The target is a translation elongation factor-like protein from a Nitrospinota bacterium.

Target sequence: MGENFIGRVIHYFPRVGVAGIELEGPLATGSRIHISGYTTDLDQIVDSMEVENKSIECASSGDRVAIRVEDRVRENDAIYLVTEKELTAA

Starting nanobody, numbered sequentially along the chain: QVQLQESGGGLVQAGGSLRLSCAASGSIGIINAMGWYRQAPGKQREFVAISVRSETKYAGSVKGRFTISRDNAKNTVYLQMNSLEPEDTAVYYCNVIDNGYAYWGQGTQVTVSA

Predicted structure:
């Protein structure tokens, strides 16, 4: 099982449990992500994403989006998309 | 485990068209998303198109020229590529999110000659 780097946390809003993130790869609602840093080791599903007060279902490199996080995260924490191992000719 | 079978790549002249296909098989749960990404030699993998439920999104460089579609009965995603340019030359990868886990295909080469 592997992980693909897709972005990093740029801000954390503790009162609402939301992280602002900047993407360097694709993200869709329903995806499993791993947020990792010196104090952070958080696995969760992305159950919602927002841009400028609008719900969206997919985002890609260069986008800044808000996601709900289940625990505290910190600025510059790395965000990974959780992947199965690449299957050659399965 | 989900297996992805890509097809449809090849060599085409600028201005031409290709249609890529990617079928998912195996122990399929709930497919959250299906999409296409590409990687040219010496460059980072870049987003091309994604379909999430009824929503689609395209990279700016392909918008209006490429169309993503799905056949949910066959767990298959397509990429219709029109008005191809040499800059579209890359290995195109299928991506599927099944039960939250990402799966990647082996890629299919698309080469657009001037």
């Amino acid at each position: 099982m592997g992980e693909n780097f897709i972005g990093r946390v740029i801000h954390y809003f503790p009162r609402v449990g939301v992280a602002g993130i900047e993407l360097e790869g694709p993200l869709a609602t329903g995806s499993r992500i791993h947020i990792s840093g010196y104090t952070t080791d958080l696995d969760q599903i992305v159950d919602s994403m927002e841009v400028e007060n609008k719900s969206i279902e997919c985002a890609s490199s260069g986008d800044r989006v808000a996601i709900r996080v289940e625990d505290r995260v910190r600025e510059n924490d790395a965000i990974y998309l959780v992947t199965e191992k690449e299957l050659t000719a399965a | 485990q989900v297996q992805l079978q890509e097809s449809g790549g090849g060599l085409v002249q600028a201005g031409g068209s290709l249609r890529l296909s990617c079928a998912a098989s195996g122990s399929i749960g709930i497919i959250n998303a299906m999409g296409w990404y590409r990687q040219a030699p010496g460059k980072q993998r870049e987003f091309v198109a994604i379909s999430v439920r009824s929503e689609t999104k395209y990279a700016g460089s392909v918008k209006g020229r490429f169309t993503i579609s799905r056949d949910n009965a066959k767990n298959t995603v397509y990429l219709q590529m029109n008005s191809l340019e040499p800059e579209d030359t890359a290995v195109y990868y299928c991506n599927v999110i099944d039960n939250g886990y990402a799966y990647w295909g082996q890629g299919t080469q698309v080469t657009v000659s001037a």

All structures and changes in binding described here are computed predictions, not measurements.

The first step makes the substitutions K57E and A102S in the binder, which is then predicted to bind worse. Originally, K57 in CDR2 forms a salt bridge with target D63, and A102 in CDR3 rests against target L81 and T83. The variant cannot be placed reliably on the target. A negative charge beside D63 or a hydroxyl beside nonpolar L81 could each be responsible, and neither substitution is kept.

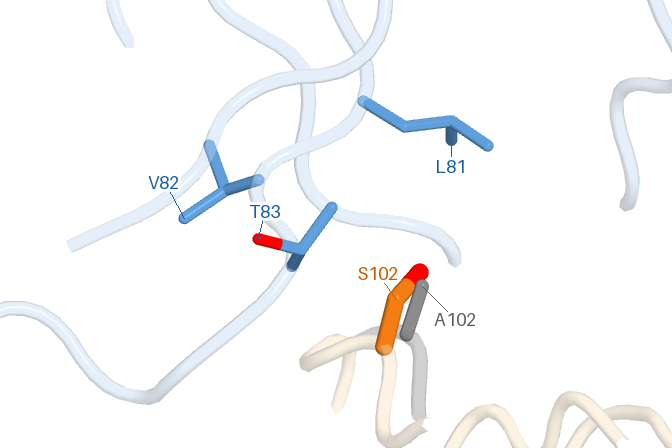
A102S beside target L81, V82 and T83, with the old side chain gray, the new one orange and target residues blue. Only one of the repeated predictions is pictured each time, with dashes for its possible hydrogen bonds; the discussion ignores those that don't recur across predictions.

The next substitution, V52A in CDR2, seems to help predicted binding. Alanine gives up valine's contact with target A28 but stays against E57 and C58. Binder S54 gains hydrogen bonds to target E57 and binder E55 reaches target I56, although binder R53 loses its salt bridge to E57. The smaller side chain probably lets CDR2 settle more closely along this target loop. The variant becomes the parent sequence, on which further substitutions are made.

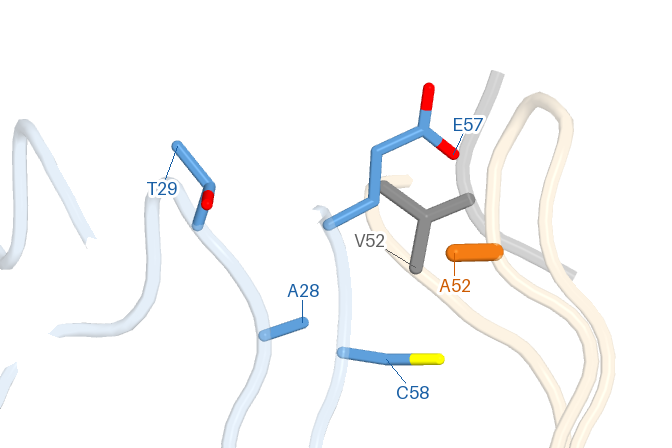
V52A with target A28, T29, E57 and C58.

The variant carrying A52L and Y101R is predicted to bind far less tightly than the parent sequence, and is discarded. In the parent, A52 sits against target E57 and C58, and Y101 against target M1, R32 and V82. No dependable binding orientation emerges for the variant. Leucine may crowd the target loop, or arginine may be repelled by R32, but the pair does not separate these effects.

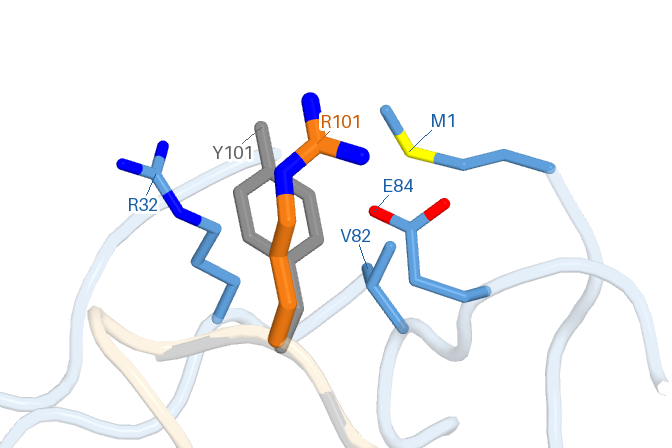
Y101R laid onto the parent's pose, with target M1, R32, V82 and E84.

If R53T and E55D are made, the binder is expected to bind about equally well. Both positions keep their hydrogen bonds to target E57, although the shorter D55 no longer reaches target I56. Position 53 bonds through its backbone, which may explain why threonine can stand in for arginine. The parent sequence is unchanged.

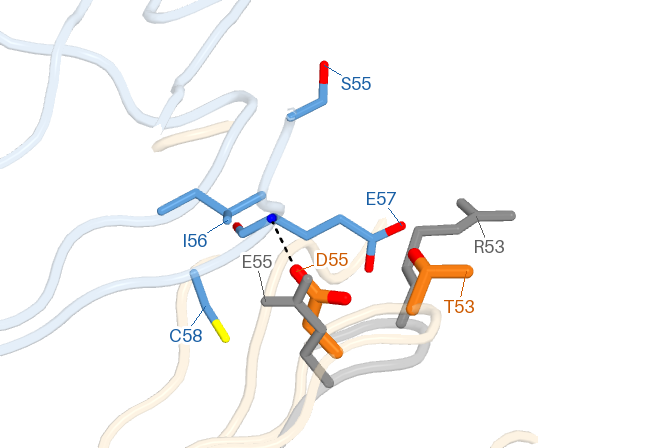
R53T and E55D along target S55, I56, E57 and C58.

With A102F in place, the modelled binder appears to match the parent sequence, so alanine stays. Phenylalanine retains the contact with target L81 and the backbone hydrogen bond to V82. It adds target P26 but loses T83 and the backbone bond to E84, and these gains and losses plausibly cancel.

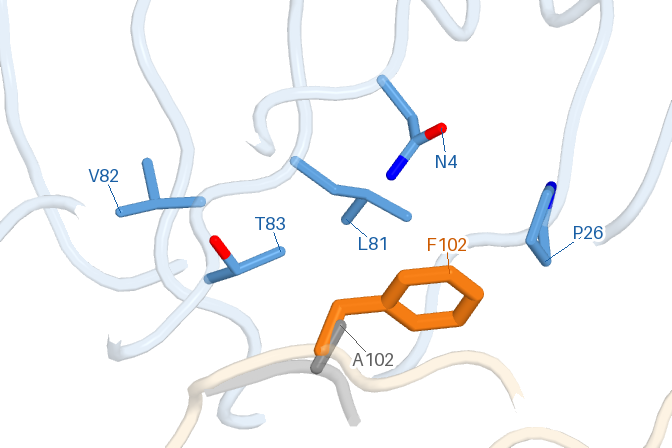
A102F among target N4, P26, L81, V82 and T83.

Combining A33I and R53F hurts predicted binding. In CDR1, I33 turns a glancing contact with target A28 into a fuller one, while F53 loses the backbone hydrogen bond to target E57. Binder N32 and E55 also lose their contacts with target G30 and I56, respectively. New interactions, including a hydrogen bond from binder Y37 to target S60, apparently do not compensate. The pair is dropped.

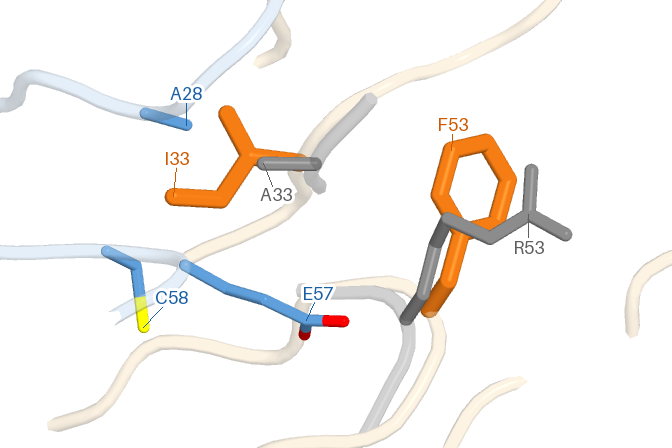
A33I and R53F with target A28, E57 and C58.

In the next step, N95S leaves predicted binding about the same. Asparagine only grazes target P26, and serine makes no lasting contact, so there seems to be little to lose by shortening this side chain. The parent sequence keeps N95.

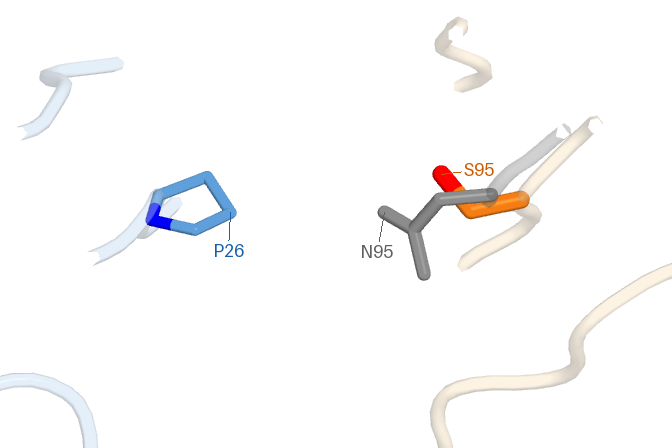
N95S near target P26.

The A102L substitution seems to help binding in the model. Like phenylalanine, leucine keeps target L81 and the backbone bond to V82, adds P26, and gives up T83 and the bond to E84. It also reaches target N4, while binder Y37 gains hydrogen bonds to target S61 and binder I97 meets target L27. A flexible, branched side chain may fit this largely nonpolar patch better than a methyl group or a flat ring. A102L joins V52A in the parent sequence.

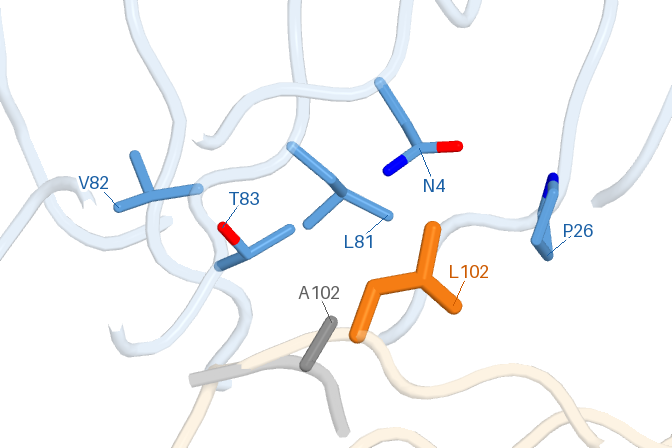
A102L among target N4, P26, L81, V82 and T83.

The G100T variant is predicted to bind less tightly than the parent sequence. G100 in CDR3 makes a backbone-to-backbone hydrogen bond with target R32, whereas threonine only brushes R32 and V82. Binder N99 and Y101 lose their hold on R32 as well. Having no side chain, glycine probably permits a close approach or a backbone conformation that threonine cannot, and it is retained.

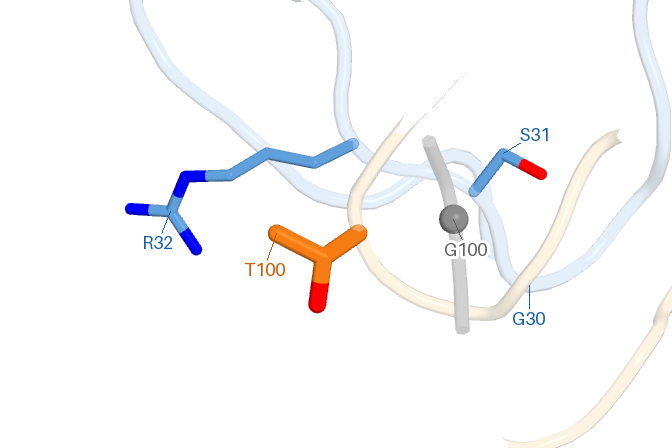
G100T beside target G30, S31 and R32.

If I97P is made, the binder is expected to bind far worse. Isoleucine supplies a hydrophobic contact with target L27, and the proline variant has no well-defined place on the target. Proline has a shorter reach, restricts the backbone and lacks an amide hydrogen, so it may both remove the contact and distort CDR3. I97 stays.

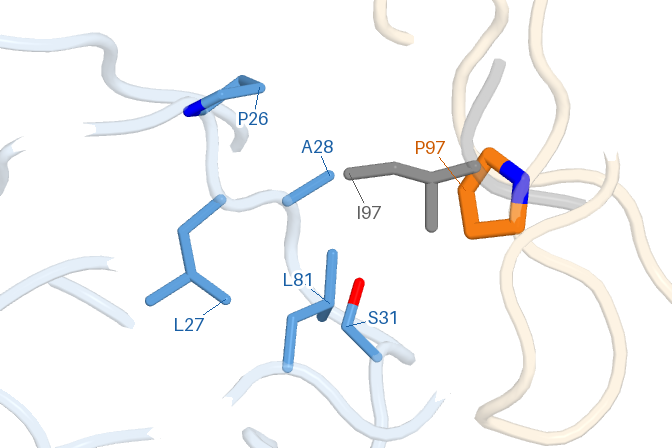
I97P with target P26, L27, A28, S31 and L81.

With N95K in place, the binder is predicted to fall far short of the parent sequence. The slight contact of N95 with target P26 gives way to a complex too uncertain to interpret. Since serine is tolerated here, the likelier problem is fitting a long, charged side chain beside P26, rather than losing asparagine. The substitution is not kept.

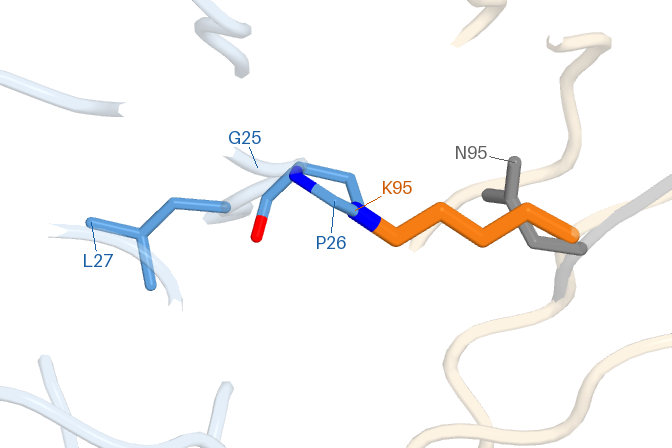
N95K laid onto the parent's pose, with target G25, P26 and L27.

Together, E55M and Y101N greatly hurt predicted binding and are set aside. Methionine lies along target I56, E57 and C58 and removes a negative charge close to E57, but it forfeits the hydrogen bonds to that residue. Y101 spreads across target R32, V82, T83, E84 and L87, a surface that the small, polar asparagine only skims. Either loss could account for the result.

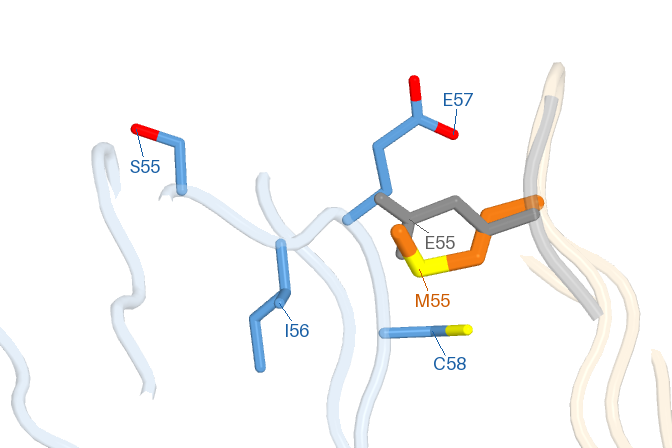
E55M along target S55, I56, E57 and C58.

Substituting G100R and Y101D makes the modelled binder bind far worse. The backbone hydrogen bonds from positions 99 and 100 to target R32 disappear, and R100 makes only faint contacts with target V82, E84 and L87. Of tyrosine's partners on the target, D101 keeps just T83. Bulk at 100 and charge at 101 may both loosen CDR3, and the parent sequence stands.

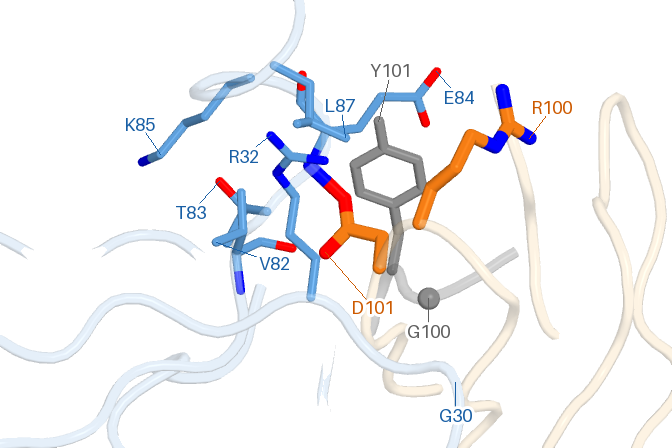
G100R and Y101D with target R32, V82, T83, E84 and L87.

The pair E55D and G100A seems to hurt predicted binding severely and is not carried forward. D55 again loses target I56 while preserving the hydrogen bonds to target E57. Positions 99 and 100 lose their backbone bonds to target R32. The resemblance to G100T suggests that even a methyl group is unwelcome at 100, although this step does not isolate it from E55D.

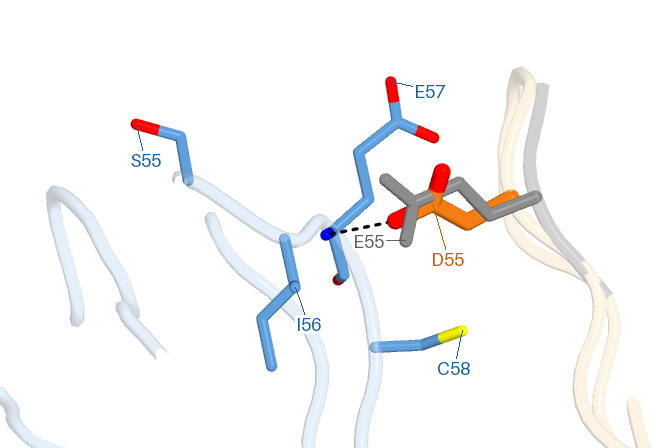
E55D along target S55, I56, E57 and C58.

The variant with Y101V and Y103V is predicted to bind more tightly than the parent sequence. V101 keeps target V82, T83 and E84, and exchanges R32 and L87 for M1. V103 loses tyrosine's hydrogen bond to target E84, but the backbones of binder V2 and L102 now bond to that residue. Compact nonpolar side chains may let the main chain draw closer to E84, though the share of each valine is unknown. Both enter the parent sequence.

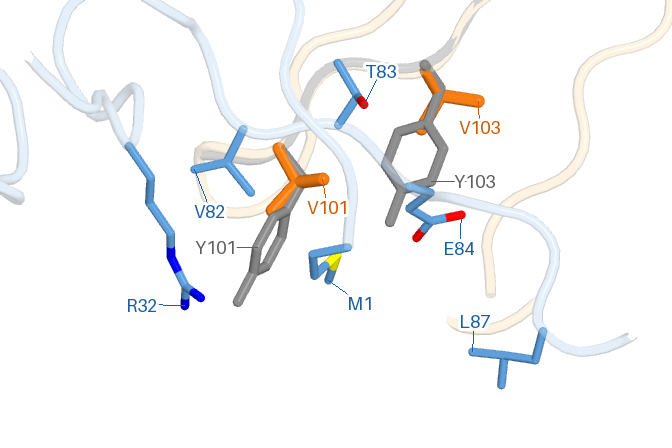
Y101V and Y103V with target M1, R32, V82, T83, E84 and L87.

If G100Y is made, the binder is expected to bind far worse. Where glycine pairs with the backbone of target R32, the tyrosine variant yields no trustworthy arrangement to inspect. The result agrees with the threonine, arginine and alanine variants in suggesting that this position does not accommodate a side chain, and glycine remains.

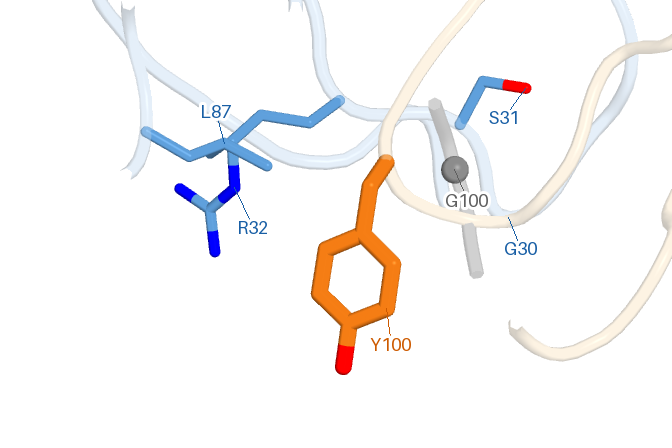
G100Y with target G30, S31, R32 and L87.

The best design overall carries V52A, Y101V, A102L and Y103V. It is predicted to bind far better than the starting nanobody, and its interface is modelled with confidence.

Final sequence: QVQLQESGGGLVQAGGSLRLSCAASGSIGIINAMGWYRQAPGKQREFVAISARSETKYAGSVKGRFTISRDNAKNTVYLQMNSLEPEDTAVYYCNVIDNGVLVWGQGTQVTVSA

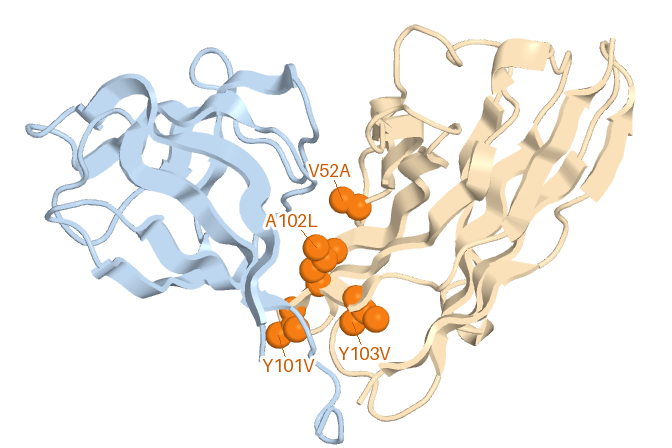
The whole final complex, with the target pale blue, the binder pale orange and the side chains that differ from the start as orange spheres.

The predictions favor a binder that brings its backbone close to the target in both CDR2 and CDR3. In CDR2, a small alanine at 52 goes with hydrogen bonding from residues 53 to 55 to target E57. Either acidic side chain at 55 preserves these bonds despite the nearby like charge, and binder K57 supplies a positive partner for target D63. Around this loop, binder N32, Y37 and F47 add contacts with target T29, S61 and S60, respectively.

In CDR3, the predictions favor isoleucine at 97 against target L27 and L81, glycine at 100 for pairing with the backbone of target R32, and leucine at 102 against target N4, P26 and L81. Valines at 101 and 103 are favored as a pair, with the backbone of 102 bonding to target V82 and E84. The clearest things to avoid are a side chain at 100, proline at 97 and lysine at 95. Paired substitutions also argue, less directly, against a bulky residue at 52, an acidic residue at 57, and a charged or small polar residue at 101.